Tuning a minibinder against a Caerostris thyroglobulin type-1 domain-containing protein

The target is a thyroglobulin type-1 domain-containing protein from Caerostris.

Target sequence: MKVWRIWGCCWLPIKNMLSSYVWYFIEILCDNNSKKKMWATTIILAAAFVGVFSTRNILDETTCQTHQRNTGGANAPLHWDIRCDTDGKYLPKQCTVETPHWCACYNKEERVTQPSRSTKECGCFLARHEATNRQASQCDVPVCERSGEYRKKQCCERTRQCRCVHPITGETVQQATANMNLQCA

Starting binder sequence: QFFANSGSREAQQQVIQLLKQILQRKLQSGEPPSDDEENMYEYIIYTLERGEQQTDAARRRRYLEYALDEIEQTDSGADEVRDILREFLGR

Predicted starting complex, target first:
């Protein structure tokens, strides 16, 4: 964009965003007073910058953020301590404020387990849900404990091989062997 | 079964006892529920017990509505409980 003389001209053609706002304010402020023109230009640029920044931050709540806002009322029957990440998506484990604590597992968008007092971890439950949704073979669907931990021994029926995995992360800690009686520590 | 007044303390208490009995029988049945079904039944029983403890009928109704909302979020093993709650609440 070619820049016209800003200090001596009411015409500042800005090609991109906010052109309608800037054009309208420039016309209003192109009065006969040079002092008005100088600080009015500064105010217009600052307001446009703030407006763009503010609009981007307020447009929509995520599903998680709406849920979080809706669970805090004094008259709510049960209180969930709903927590969202910086992108406004659900954190994996959500629990009640009330005792006994009930916990449920969420993928980024929705609840995937029922509330339970037994739930301590969500890693295996979320991996199982994802694998089931993509219709993975039996060998790729993890077996979970009631707590949501991975069962330490994971077996593939097709290959008749078992491996040992970490109960929290599900990462292989002992490579697959043809021993179906594998003992995992 | 018909309940004449879903805002009545007596009607609310009666429906809560009926629903708890249904859910407790499901937990004790010879056909064991899945882990998800068991968790749901226990959570709904807990919700109903919290509602039962309320002295205000409007507040107790909110617990009943919450229980129905929870059941409706799932593919249920609690169809009878859902149908009773829908009829009682007029939903």
């Amino acid at each position: 964009m070619k820049v016209w003389r800003i200090w001596g001209c009411c015409w500042l053609p800005i090609k991109n965003m906010l052109s309608s706002y800037v054009w309208y304010f420039i016309e209003i402020l192109c009065d006969n007073n040079s002092k008005k023109k100088m600080w009015a230009t500064t105010i217009i640029l600052a307001a446009a910058f703030v407006g763009v920044f503010s609009t981007r931050n307020i447009l929509d709540e995520t599903t998680c953020q709406t849920h979080q806002r809706n669970t805090g009322g004094a008259n709510a029957p049960l209180h969930w301590d709903i927590r969202c990440d910086t992108d406004g998506k659900y954190l994996p484990k959500q629990c009640t404020v009330e005792t006994p604590h009930w916990c449920a597992c969420y993928n980024k968008e929705e609840r995937v387990t029922q509330p339970s007092r037994s739930t301590k971890e969500c890693g295996c439950f979320l991996a199982r849900h994802e694998a089931t949704n993509r219709q993975a073979s039996q060998c790729d669907v993890p077996v979970c404990e009631r707590s949501g931990e991975y069962r330490k021994k994971q077996c593939c029926e097709r290959t008749r091989q078992c491996r040992c995995v970490h109960p929290i992360t599900g990462e292989t800690v002992q490579q697959a062997t043809a021993n179906m009686n594998l003992q995992c520590a | 079964q018909f309940f004449a007044n879903s805002g009545s303390r007596e009607a609310q208490q009666q429906v809560i006892q009926l629903l708890k009995q249904i859910l407790q029988r499901k937990l004790q049945s010879g056909e064991p529920p899945s882990d998800d079904e068991e968790n749901m039944y226990e959570y709904i029983i807990y919700t109903l017990e919290r509602g039962e403890q309320q002295t205000d009928a409007a507040r107790r109704r909110r617990y009943l509505e919450y229980a129905l909302d929870e059941i409706e979020q799932t593919d249920s093993g609690a169809d009878e409980v859902r149908d009773i709650l829908r009829e009682f609440l007029g939903r």

Every structure here is computed, and every statement about binding is inferred from those models, not measured.

What happens when the binder takes p.Asp35Gly, p.Arg59Tyr and p.Tyr66Lys together? In helix 2, Asp35 forms a salt bridge with target Arg146. In helix 3, Arg59 grazes target residues 74 to 76, while Tyr66 rests on target Pro77 and Leu78 and hydrogen-bonds to Trp80.

Result: A large predicted loss. Tyr59 bonds to target Asn75, but Gly35 gives up the salt bridge and Lys66 keeps only Pro77. Either sacrifice could be responsible.

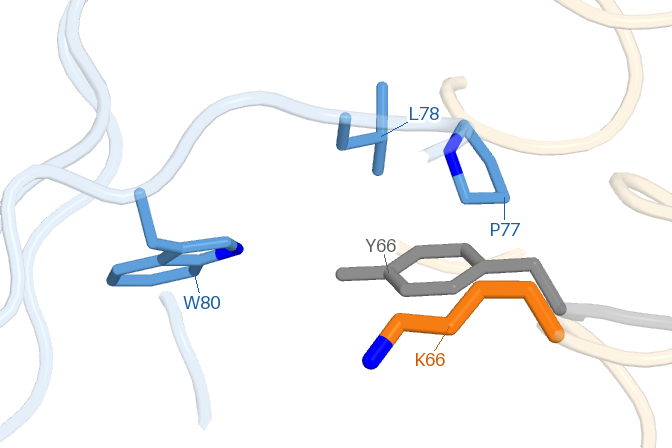
The binder's p.Tyr66Lys, with the old side chain in gray, the new one in orange, and target Pro77, Leu78 and Trp80 in blue. Only one of the repeated predictions is pictured each time, with dashes for its possible hydrogen bonds; the discussion ignores those that don't recur across predictions.

How much does one hydroxyl matter? The binder mutation p.Tyr43Phe removes it from a helix 2 ring that lies against target Leu78, Trp80, Trp102 and Pro115 and hydrogen-bonds to Trp80.

Result: The binder is predicted to bind more tightly, and this becomes the working design. Phe43 loses the hydrogen bond but keeps the packing. A plain ring probably suits these largely nonpolar surroundings, where burying a hydroxyl is costly.

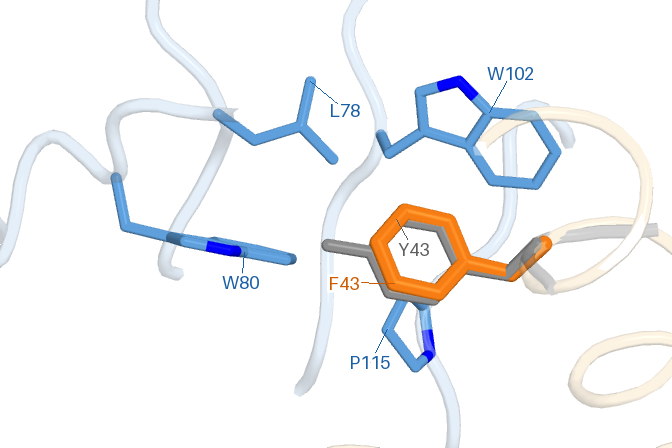
p.Tyr43Phe among target Leu78, Trp80, Trp102 and Pro115.

What about p.Asp35His, p.Asp36Asn and p.Arg62Val? Binder Asp35 pairs with target Arg146, its neighbor Asp36 touches target Gln114, and Arg62 in helix 3 touches target Asn75.

Result: Predicted binding is about the same, so the working design stays. His35 touches Arg146 without a salt bridge, Asn36 bonds to the target backbone at Val112 and Gln114, and Val62 meets target Pro77. Gains and losses may cancel.

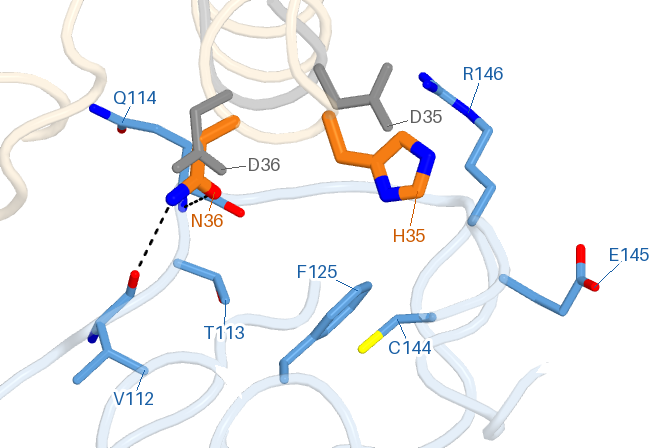
p.Asp36Asn and p.Asp35His, with target residues including Val112, Thr113, Gln114 and Arg146.

How does the binder respond to p.Ser6Pro, p.Asp56Ser and p.Gln73Leu? Ser6 and Asp56 lie in loops with no lasting target contact, and Gln73 in helix 3 just brushes target Arg111.

Result: A predicted gain, and all three mutations join the working design. Leu73 settles against Arg111, plausibly along its hydrocarbon stem. Binder Glu70 gains packing and a hydrogen bond with target Trp80, and binder Glu38 rests on target Arg146. The loop residues still make no steady contact, but this step cannot separate their effects from leucine's.

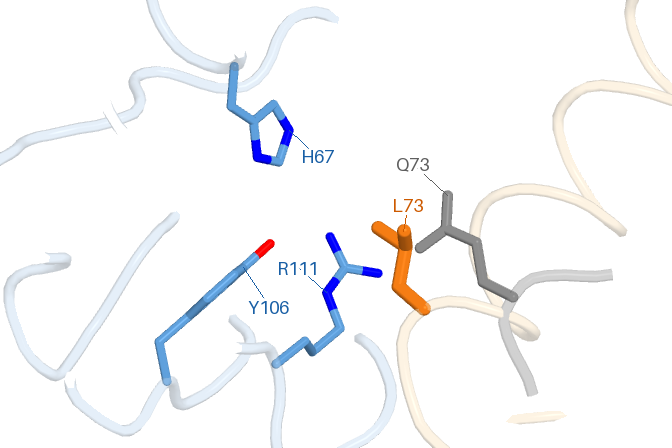
p.Gln73Leu near target His67, Tyr106 and Arg111.

What does a longer acid do, as in p.Asp36Glu? Binder Asp36 now sits against target Thr113 and Gln114 and hydrogen-bonds to the Gln114 backbone.

Result: The variant is predicted to bind more weakly and is set aside. Glu36 keeps the backbone bond but no longer packs against Gln114, and binder Glu70 loses target Trp80. The extra length may disturb a close fit.

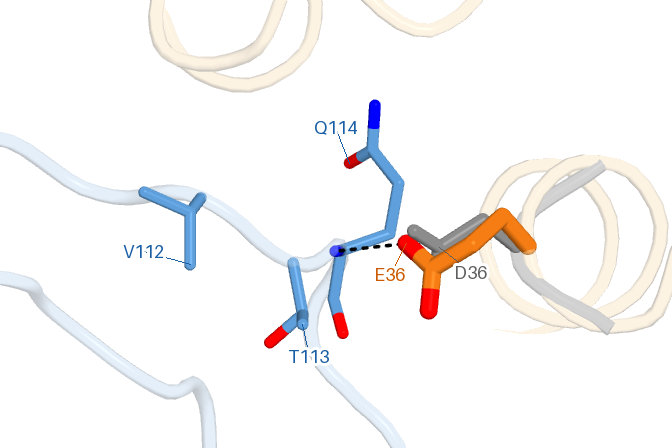
p.Asp36Glu beside target Val112, Thr113 and Gln114.

What if an aromatic ring replaces an amide, through p.Asn39Tyr? Binder Asn39, in helix 2, touches target Ser116 and hydrogen-bonds to both Ser116 and Arg146.

Result: Another predicted loss, leaving the working design unchanged. Tyr39 lies against both partners and bonds to the Arg146 backbone, but the Ser116 bond disappears. A compact amide seems better shaped to link the two.

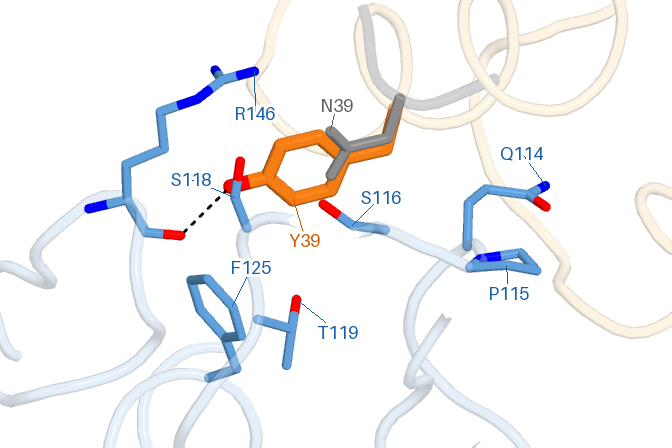
p.Asn39Tyr, with target residues including Pro115, Ser116 and Arg146.

How does p.Leu73Tyr fare, where the binder's leucine leans on target Arg111?

Result: It is predicted to bind much more weakly and is dropped. Tyr73 still touches Arg111, but binder Glu42 loses its salt bridge to target Arg146, and binder Glu70 its bond to target Trp80. The bulkier ring may unsettle distant contacts.

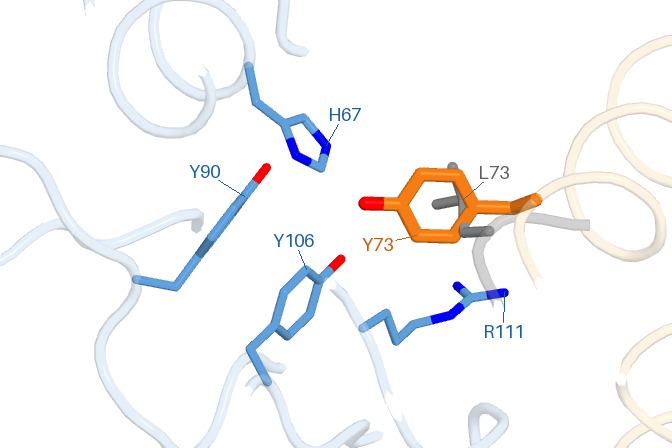
p.Leu73Tyr near target His67, Tyr90, Tyr106 and Arg111.

What does p.Glu42Asp do? It shortens the binder's helix 2 acid that forms that salt bridge with target Arg146.

Result: Predicted binding weakens, so glutamate stays. Asp42 touches target Trp102 instead, probably lacking the reach to pair with the arginine.

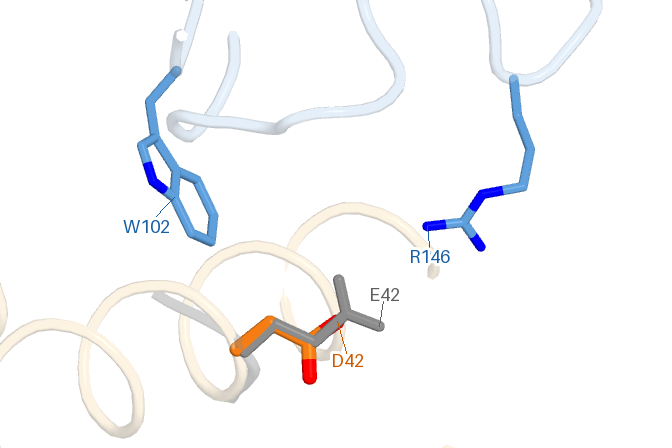
p.Glu42Asp with target Trp102 and Arg146.

And p.Thr74Lys, in the loop after helix 3? Binder Thr74 hydrogen-bonds to the target backbone at Arg111 and Val112, and nestles against both residues and Gln114.

Result: A predicted loss, and threonine is retained. Lys74 makes no stable target contact. A long, positive side chain is likely a poor substitute for a short hydroxyl-bearing one so near an arginine.

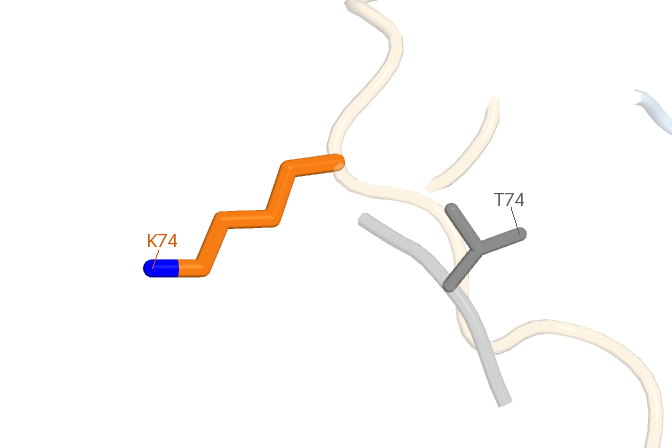
p.Thr74Lys, with the old binder overlaid on the new pose and no target residue near enough to draw.

What follows from p.Asp35Glu, p.Asn39Asp and p.Glu70Asp together? Binder Asp35 now simply touches target Arg146, and Asn39 links target Ser116 and Arg146. Glu70, in helix 3, packs against and bonds to target Trp80 and forms a salt bridge with Arg111.

Result: The predicted loss is large, and none is kept. The binder shifts on the target. Glu35 gains a salt bridge to Arg146 and Asp70 retains its polar bonds, but the Trp80 packing goes and Asp39 loses its hydrogen bonds. The cost cannot be pinned on one mutation.

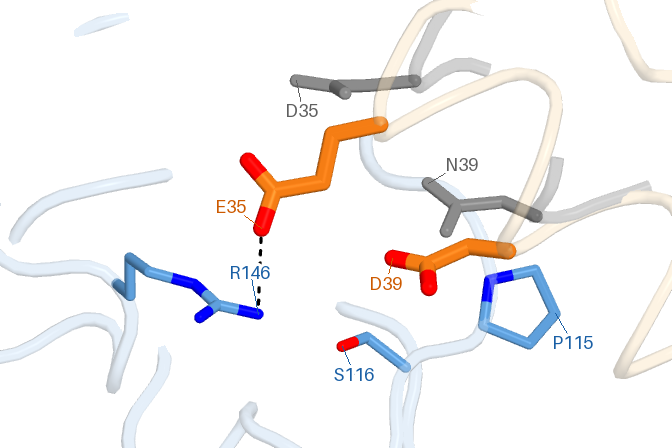
p.Asn39Asp and p.Asp35Glu with target Pro115, Ser116 and Arg146, the old binder overlaid on the new pose.

What about p.Asn39Ile alone, putting a branched hydrocarbon where the binder's amide bonds to target Ser116 and Arg146?

Result: This variant is predicted to bind far more weakly, so asparagine remains. Ile39 touches target Gln114 and Ser116, but its side chain cannot hydrogen-bond, and the binder repositions. Every replacement tried here loses the Ser116 bond, suggesting that it helps set the pose.

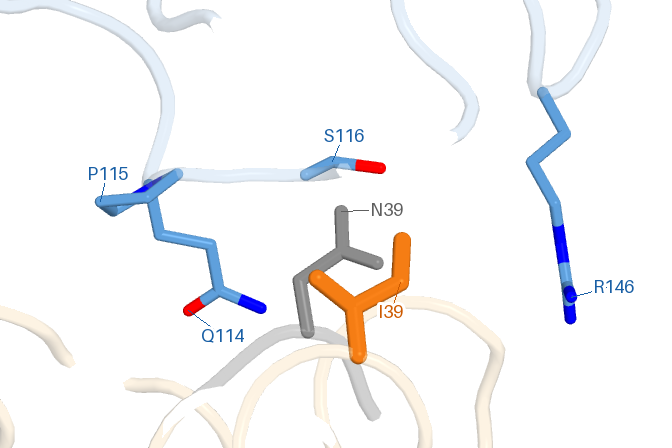
p.Asn39Ile beside target Gln114, Pro115, Ser116 and Arg146.

What does reversing a charge do, with p.Asp35Arg, where the binder's aspartate touches target Arg146?

Result: Predicted binding falls sharply, and the mutation is discarded. Arg35 brings its positive charge close to Arg146, and binder Asp36 loses its bond to target Gln114. Repulsion is the likely cause. Histidine, usually uncharged, is tolerated here in the earlier combination.

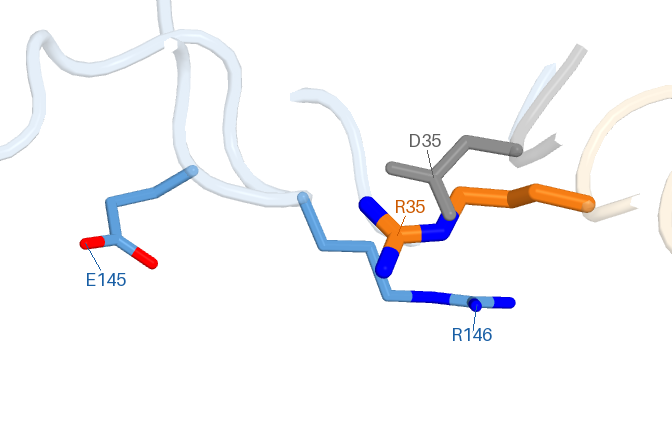
p.Asp35Arg near target Glu145 and Arg146.

How does p.Ile71Glu play out? Binder Ile71, in helix 3, presses against target Gln114 and hydrogen-bonds to it through its own backbone.

Result: A large predicted loss, so isoleucine stays. Glu71 has no lasting target contact, and binder Asp36 also loses its packing against Gln114. The nonpolar side chain may hold the binder in shape around that glutamine.

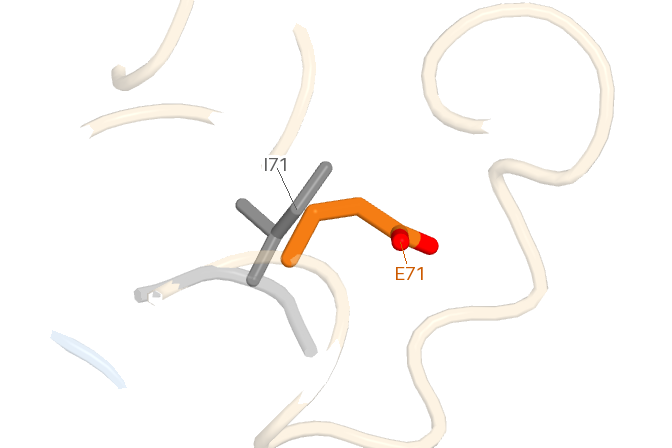
p.Ile71Glu, with the old binder overlaid on the new pose and no target residue within drawing range.

What comes of p.Tyr63Leu, p.Leu73Ile and p.Thr74Arg? Binder Tyr63, in helix 3, covers target Pro77, Leu73 meets target Arg111, and Thr74 bonds to the target backbone at Arg111 and Val112.

Result: The combination is predicted to bind much more weakly and is not adopted. Leu63 keeps Pro77, but Ile73 loses contact and Arg74 only skims target Arg111 and Gln114. This echoes lysine at position 74, though any of the mutations may contribute.

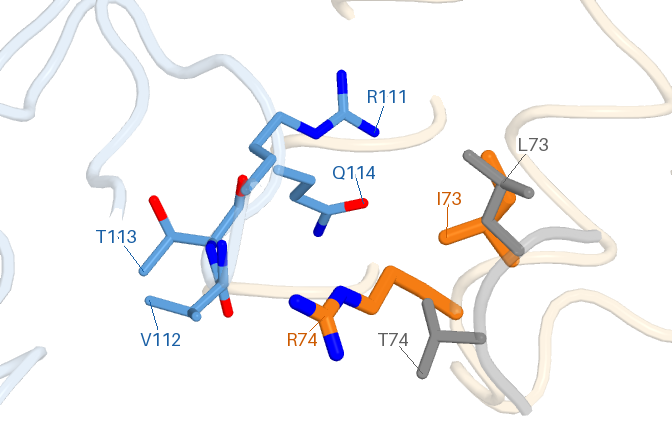
p.Thr74Arg and p.Leu73Ile with target Arg111, Val112, Thr113 and Gln114, the old binder overlaid on the new pose.

What happens with p.Met40Ser, p.Tyr66Lys and p.Ser76Val? Binder Met40, in helix 2, touches target Gln114, as does the loop residue Ser76 through a hydrogen bond from its own backbone. Binder Tyr66 contacts target Pro77, Leu78 and Trp80.

Result: Again the predicted loss is large, and the working design stands. Ser40 scarcely reaches Gln114, Val76 loses contact, and Lys66 keeps its packing but not the Trp80 bond. Lysine at 66 accompanies two large predicted losses, yet is never tested alone.

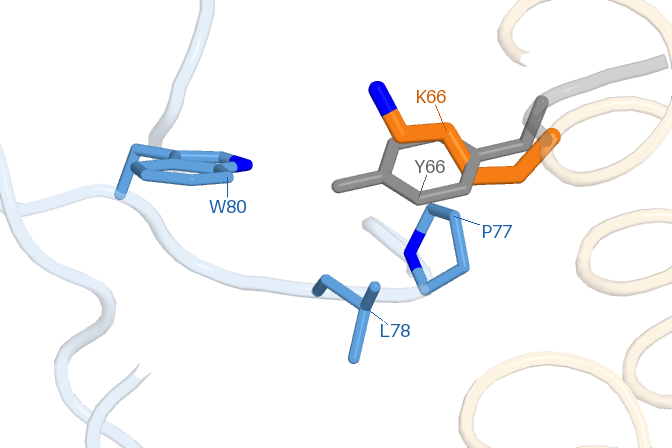
p.Tyr66Lys beside target Pro77, Leu78 and Trp80.

The best design overall carries p.Ser6Pro, p.Tyr43Phe, p.Asp56Ser and p.Gln73Leu. Its interface is modelled with confidence, and it is predicted to bind far more tightly than the starting binder.

Final binder sequence: QFFANPGSREAQQQVIQLLKQILQRKLQSGEPPSDDEENMYEFIIYTLERGEQQTSAARRRRYLEYALDEIELTDSGADEVRDILREFLGR

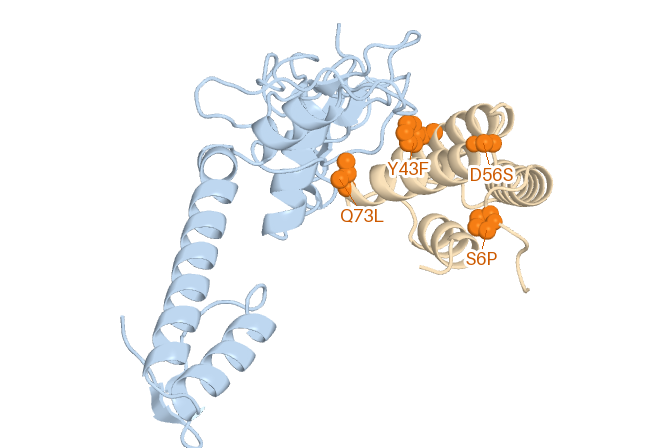
The final complex, with the target in pale blue, the binder in pale orange, and side chains that differ from the start as orange spheres.

So what does this target want? The predictions favor phenylalanine at binder position 43, against target Leu78, Trp102 and Pro115. Around target Arg146, they favor asparagine at binder position 39, which also bonds to target Ser116, and an acid with glutamate's reach at 42. Along target Arg111 to Gln114, they favor a short polar residue at binder position 36, isoleucine at 71, leucine at 73 and threonine at 74. Binder Met40, Tyr66 and Glu70 also carry the modelled interface, though they are changed only in combinations.

The predictions argue against positive side chains at binder positions 35 and 74, an acid at 71, bulky rings at 39 and 73, and trading the hydrogen bonds of binder Asn39 for nonpolar packing.